Client: The target is a bacterial secretion system C-terminal sorting domain-containing protein.

Target sequence: MYQNYPNPFNPSTTLRYSIPKESVVKLKIYNLLGKEVASLVNNSQPAGVYKYSFDGSNLSSGIYFIYLQAGDFVQTRKMTLLK

Starting minibinder: SEEEDSLKFLARLVRIYGKRSPKIRELFDRFLRRVRENPEKFDELVKEFLLAFMDELEKEEEEEQ

This is the structural model for those sequences.
């Protein structure tokens, strides 16, 4: 998973990842309290490169966590919303 | 409850990353102890843990490169 761009963002950013084989993908956003604030992907995806726009208009400024799970693979990155 | 959901997320992160990082396990043990001692500070303690957790992950990524 690549770093989101722009970062810091206001109010939108692009999330980008690649998966090498078909996997059940979960792409979720969590706040600093460990609470899920968005679920962008929760389904099977074929091998490929994916881009999703994330809109933080209804969220407070702060640090958020991008959680990507593809099968057994998990990666986490942080992103910063500056309104 | 929201606290239980937050704990489940934190426990998942520690399970995944804590096997290769004693520091991440130490951060989580400290978090649990502080929550037991000061339950009213749960949200503050979660925030402190997650920030320290991500800082540790960034150090590990630098070492792997």
């Amino acid at each position: 998973m690549y770093q989101n761009y722009p970062n810091p963002f206001n109010p939108s950013t692009t999330l980008r990842y690649s998966i090498p084989k078909e996997s059940v993908v979960k792409l979720k956003i969590y706040n600093l309290l460990g609470k899920e604030v968005a679920s962008l992907v929760n389904n099977s995806q074929p091998a490929g490169v994916y881009k999703y726009s994330f809109d933080g208009s209804n969220l407070s400024s702060g640090i958020y966590f991008i959680y990507l799970q593809a099968g057994d693979f998990v990666q986490t990155r942080k992103m910063t919303l500056l309104k | 409850s929201e606290e239980e959901d937050s704990l489940k997320f934190l426990a998942r992160l520690v399970r995944i990353y804590g096997k290769r990082s004693p520091k991440i396990r130490e951060l989580f043990d400290r978090f649990l102890r502080r929550v037991r001692e000061n339950p009213e500070k749960f949200d503050e303690l979660v925030k402190e843990f997650l920030l320290a957790f991500m800082d540790e992950l960034e150090k590990e990524e630098e070492e792997e490169q």

Consultant: Every structure and binding outcome here is a computer prediction, with nothing measured experimentally.

Client: The first trial mutates the binder's helix 1 with E2D. What happens?

Consultant: Predicted affinity is about the same. The shorter aspartate keeps the negative charge and the salt bridge to target K35, and also rests against that lysine. The starting design remains the current lead.

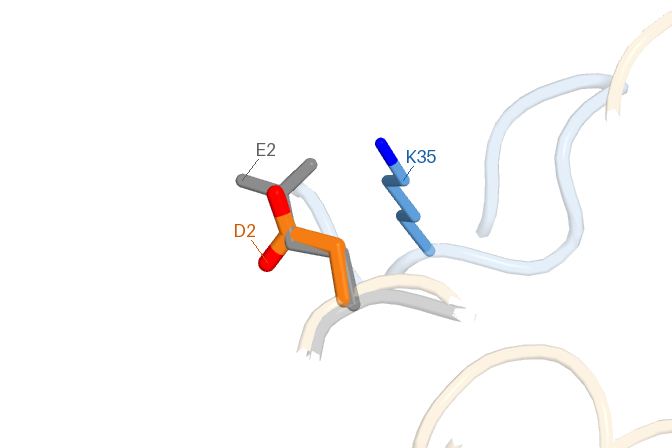
E2D beside target K35, with the old side chain gray, the new one orange and the target blue. Dashes in these pictures mark polar contacts in a single prediction; the text follows the consensus of the predictions, so the two can differ.

Client: What about L50D, in helix 3?

Consultant: Computed binding goes down sharply. L50 nestles against target L32 and F65, whereas the aspartate variant cannot be placed reliably. Burying a charge against these nonpolar residues is probably costly, so leucine stays.

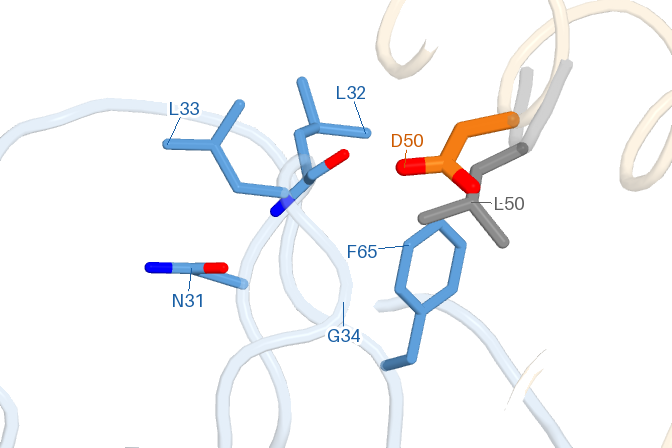
L50D laid onto the earlier design's pose, near target L32 and F65.

Client: And K47I, one turn earlier?

Consultant: It is predicted to weaken binding and is dropped. K47 lies against target L32, presumably through its long carbon chain. The variant's position is uncertain, but a branched isoleucine may fit that spot poorly.

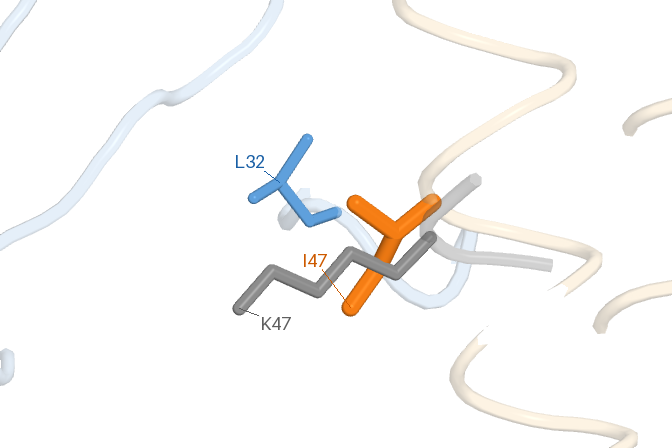
K47I next to target L32.

Client: How does M54A fare, further along helix 3?

Consultant: Predicted affinity is much higher, making this the current lead. Methionine touches target F65, T76, R77 and K78; alanine reaches only F65 and K78. Binder D55 loses its salt bridge to target K78, but binder L57 now meets target T76, binder Y17 gains a hydrogen bond to T76, and binder S6 touches target G34. Removing bulk plausibly lets the helices settle better.

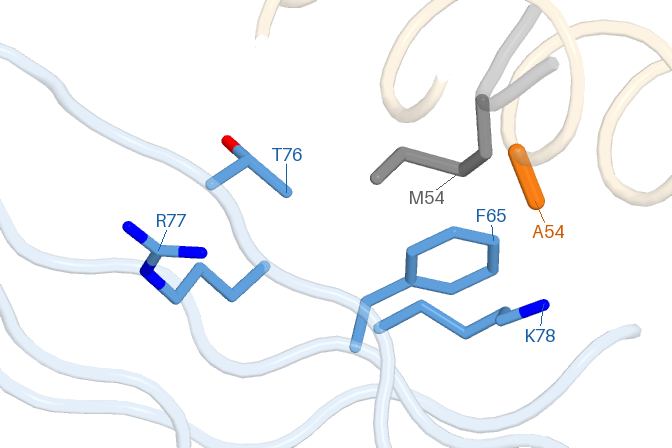
M54A with target F65, T76, R77 and K78.

Client: What does R12D do in helix 1?

Consultant: Computed binding hardly moves, so R12 stays. Arginine leans on target Y67, while aspartate hydrogen-bonds to it. Binder S6 gains a hydrogen bond to the backbone of target G34, and binder Y17 loses its new one to target T76. These exchanges may cancel out.

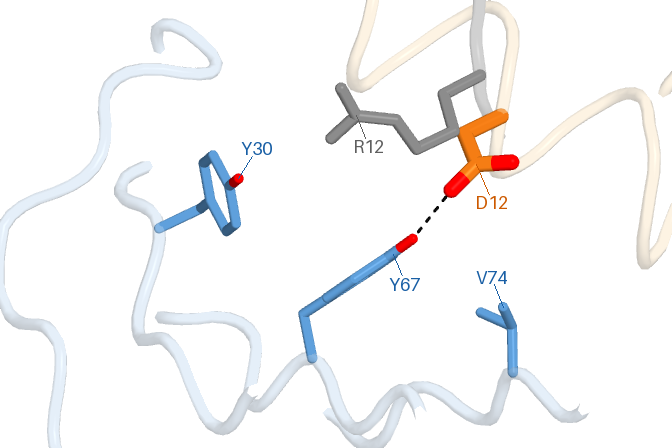
R12D near target Y30, Y67 and V74.

Client: Suppose E2S and S6A in helix 1 come together with K41R in a loop?

Consultant: That is expected to be a stronger binder, and it becomes the current lead. S2 replaces the salt bridge to target K35 with a hydrogen bond. A6 still touches target G34 but loses serine's hydrogen bond to the backbone of target L33. Neither residue at 41 makes steady contact. Binder E58 adds contact with target K78, and binder Y17 gives up its extra hydrogen bond to target T76. No single mutation can take the credit.

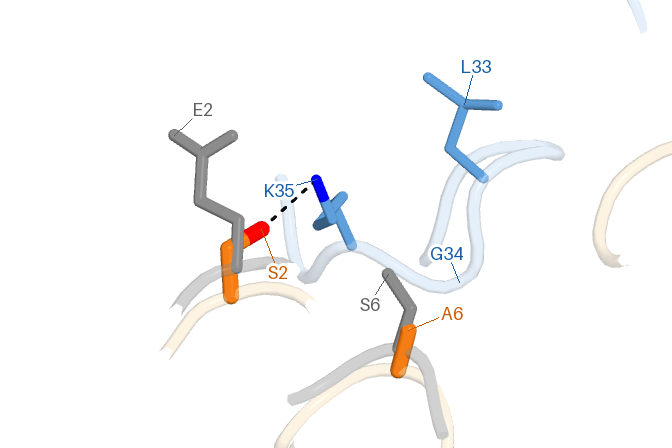
S6A and E2S beside target L33, G34 and K35.

Client: What comes of L50T?

Consultant: Predicted affinity is far lower, and leucine stays. Threonine still touches target L32 and F65 and adds a hydrogen bond to the L32 backbone, while binder L13 meets target Y67. Together with L50D, this suggests that polar groups cannot replace leucine's nonpolar bulk here.

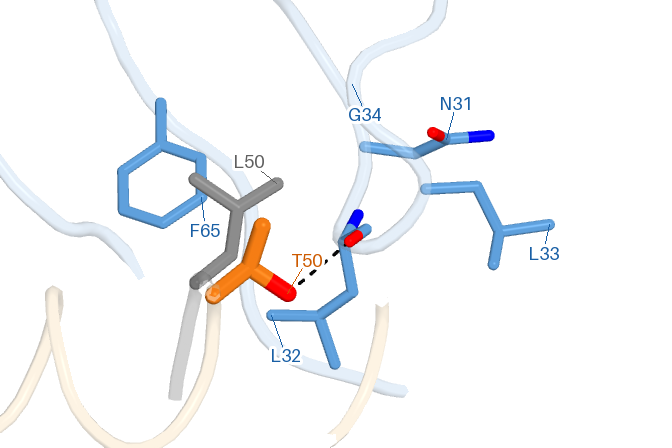
L50T near target L32 and F65.

Client: How about combining F9H, Y17R and A54I?

Consultant: Computed binding falls steeply, with no dependable placement, so none is kept. In the current lead, F9 touches target Y30, G34 and Y67, Y17 hydrogen-bonds to the backbone of target T76, and A54 sits against target F65 and K78. Added polarity at 9, a lost ring at 17 or renewed bulk at 54 could each contribute.

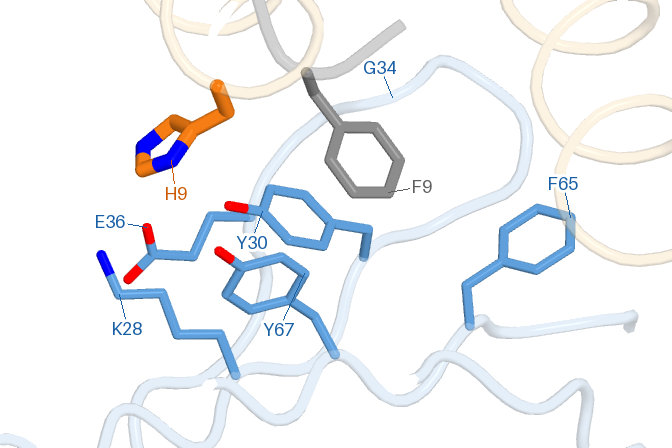
F9H with target Y30, G34, F65 and Y67.

Client: What does K47M give?

Consultant: It is expected to be a weaker binder, so lysine stays. Methionine touches target L32 just as lysine does, leaving the drop unexplained by contacts. Since both nonpolar replacements lose ground, lysine's charge may matter.

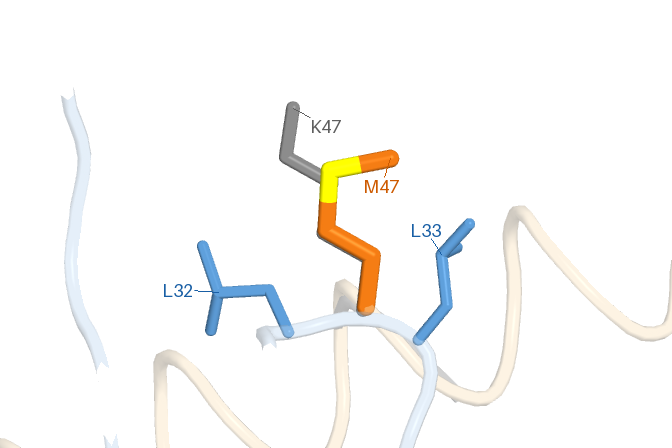
K47M beside target L32 and L33.

Client: And V46I and E58S in helix 3, with E64R in the tail?

Consultant: Predicted affinity is essentially unchanged, and the current lead stands. I46 touches target L33 as valine does. S58 trades the salt bridge to target K78 for a hydrogen bond, and position 64 has no lasting contact either way. The set seems tolerated, though opposing effects could be hidden.

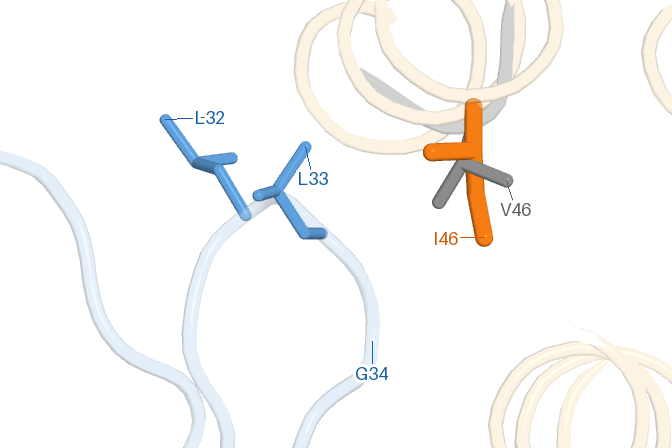
V46I near target L32, L33 and G34.

Client: What happens with D43N, early in helix 3?

Consultant: Computed binding stays level, and D43 is retained. Both side chains rest against target L33, so this contact apparently needs no charge.

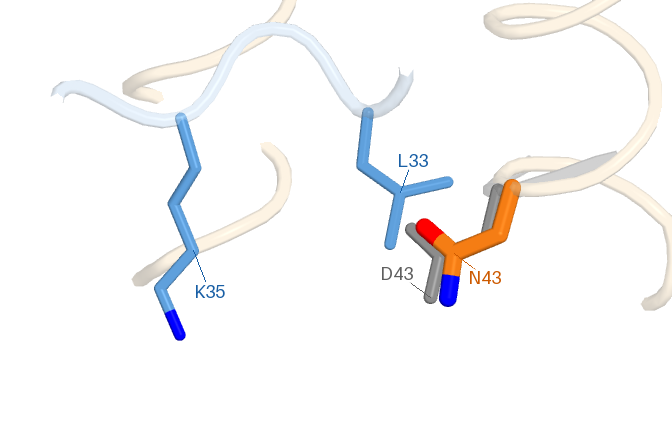
D43N with target L33 and K35.

Client: How does V46H do?

Consultant: It is predicted to weaken binding greatly and is set aside. Valine offers target L33 a compact nonpolar surface, while the histidine variant has no reliable arrangement on the target. Given isoleucine's apparent tolerance, the ring's polarity or shape is the likely problem.

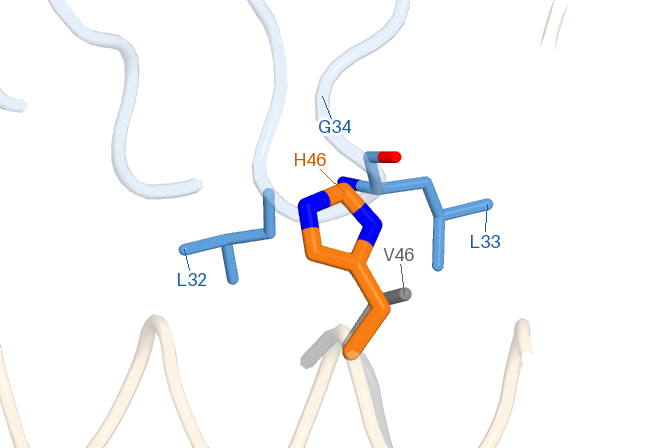
V46H near target L32, L33 and G34.

Client: What about D5S, in helix 1?

Consultant: Predicted affinity is about the same, so D5 stays. Either residue only grazes target G34, which probably leaves little to gain or lose.

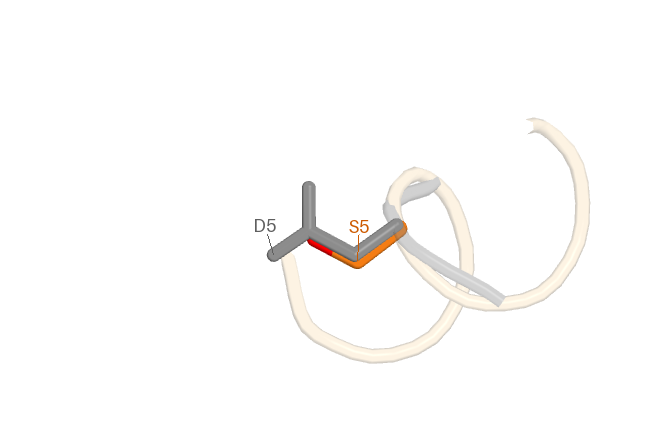
D5S, with no target residue close enough to be drawn.

Client: And F53L, in helix 3?

Consultant: Computed binding goes down a long way, and phenylalanine stays. Its ring meets target F65, whereas leucine holds no consistent contact with the target. Being nonpolar seems insufficient without the ring's reach and flat face.

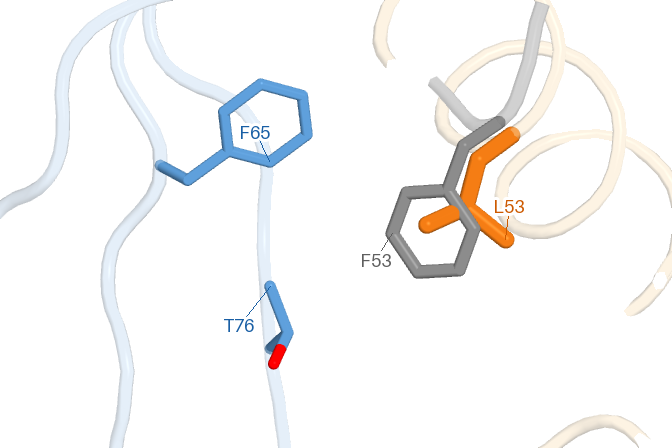
F53L near target F65 and T76.

Client: What does I16V do in helix 1?

Consultant: It is predicted to strengthen binding and becomes the current lead. Both residues touch target V74, so the contacts do not explain the gain. Valine, one carbon smaller, may simply fit more comfortably.

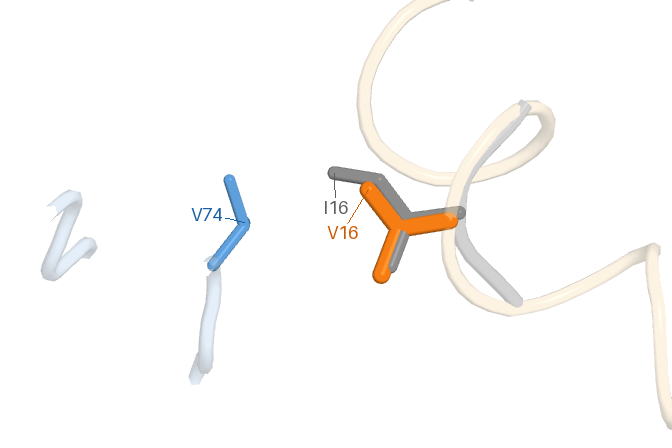
I16V beside target V74.

Client: How does F9L compare?

Consultant: Predicted affinity is lower, so F9 stays. Leucine keeps the contacts with target Y30, G34 and Y67, but a flat aromatic ring probably covers the glycine and the two tyrosines better.

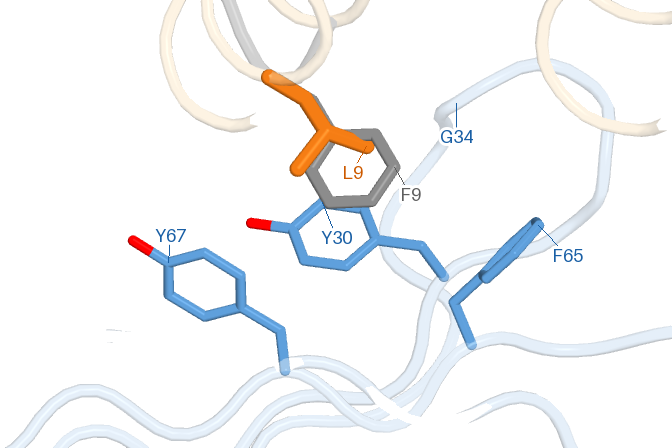
F9L with target Y30, G34, F65 and Y67.

Client: Which design is best overall?

Consultant: The one carrying E2S, S6A, I16V, K41R and M54A. Its predicted affinity is far higher than the starting design's, and its interface is modelled with confidence.

Final sequence: SSEEDALKFLARLVRVYGKRSPKIRELFDRFLRRVRENPERFDELVKEFLLAFADELEKEEEEEQ

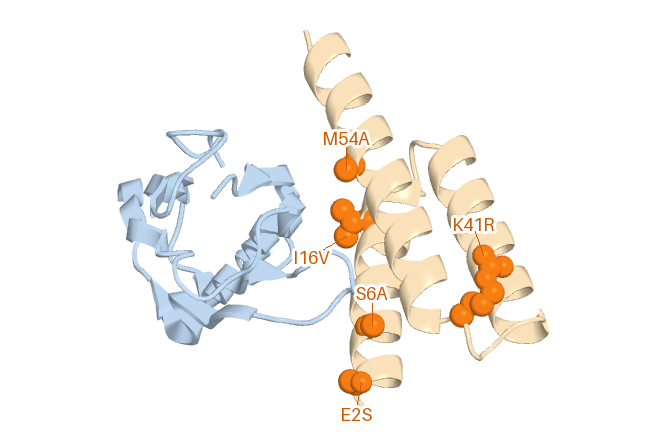
The final complex, with the target pale blue, the binder pale orange and side chains that differ from the start as orange spheres.

Client: So what does this target want from a binder?

Consultant: The predictions favor two helices covering its strands and the loop around L32 and L33. In helix 3, they favor leucine at 50 against target L32 and F65, phenylalanine at 53 against F65, and a compact nonpolar residue at 46 against target L33. Lysine suits 47, and small alanine suits 54. In helix 1, they favor phenylalanine at 9 over target Y30, G34 and Y67, and valine at 16 against target V74.

Binder Y17 hydrogen-bonds to the backbone of target T76, while binder E58 and E61 form salt bridges with target K78 and R77, though none of these is tested alone. Binder positions 2, 5, 12 and 43 appear tolerant of the polar swaps tried.

The predictions argue against polar residues at 50, histidine at 46, nonpolar replacements at 47, methionine's bulk at 54, and leucine in place of the ring at 9 or 53.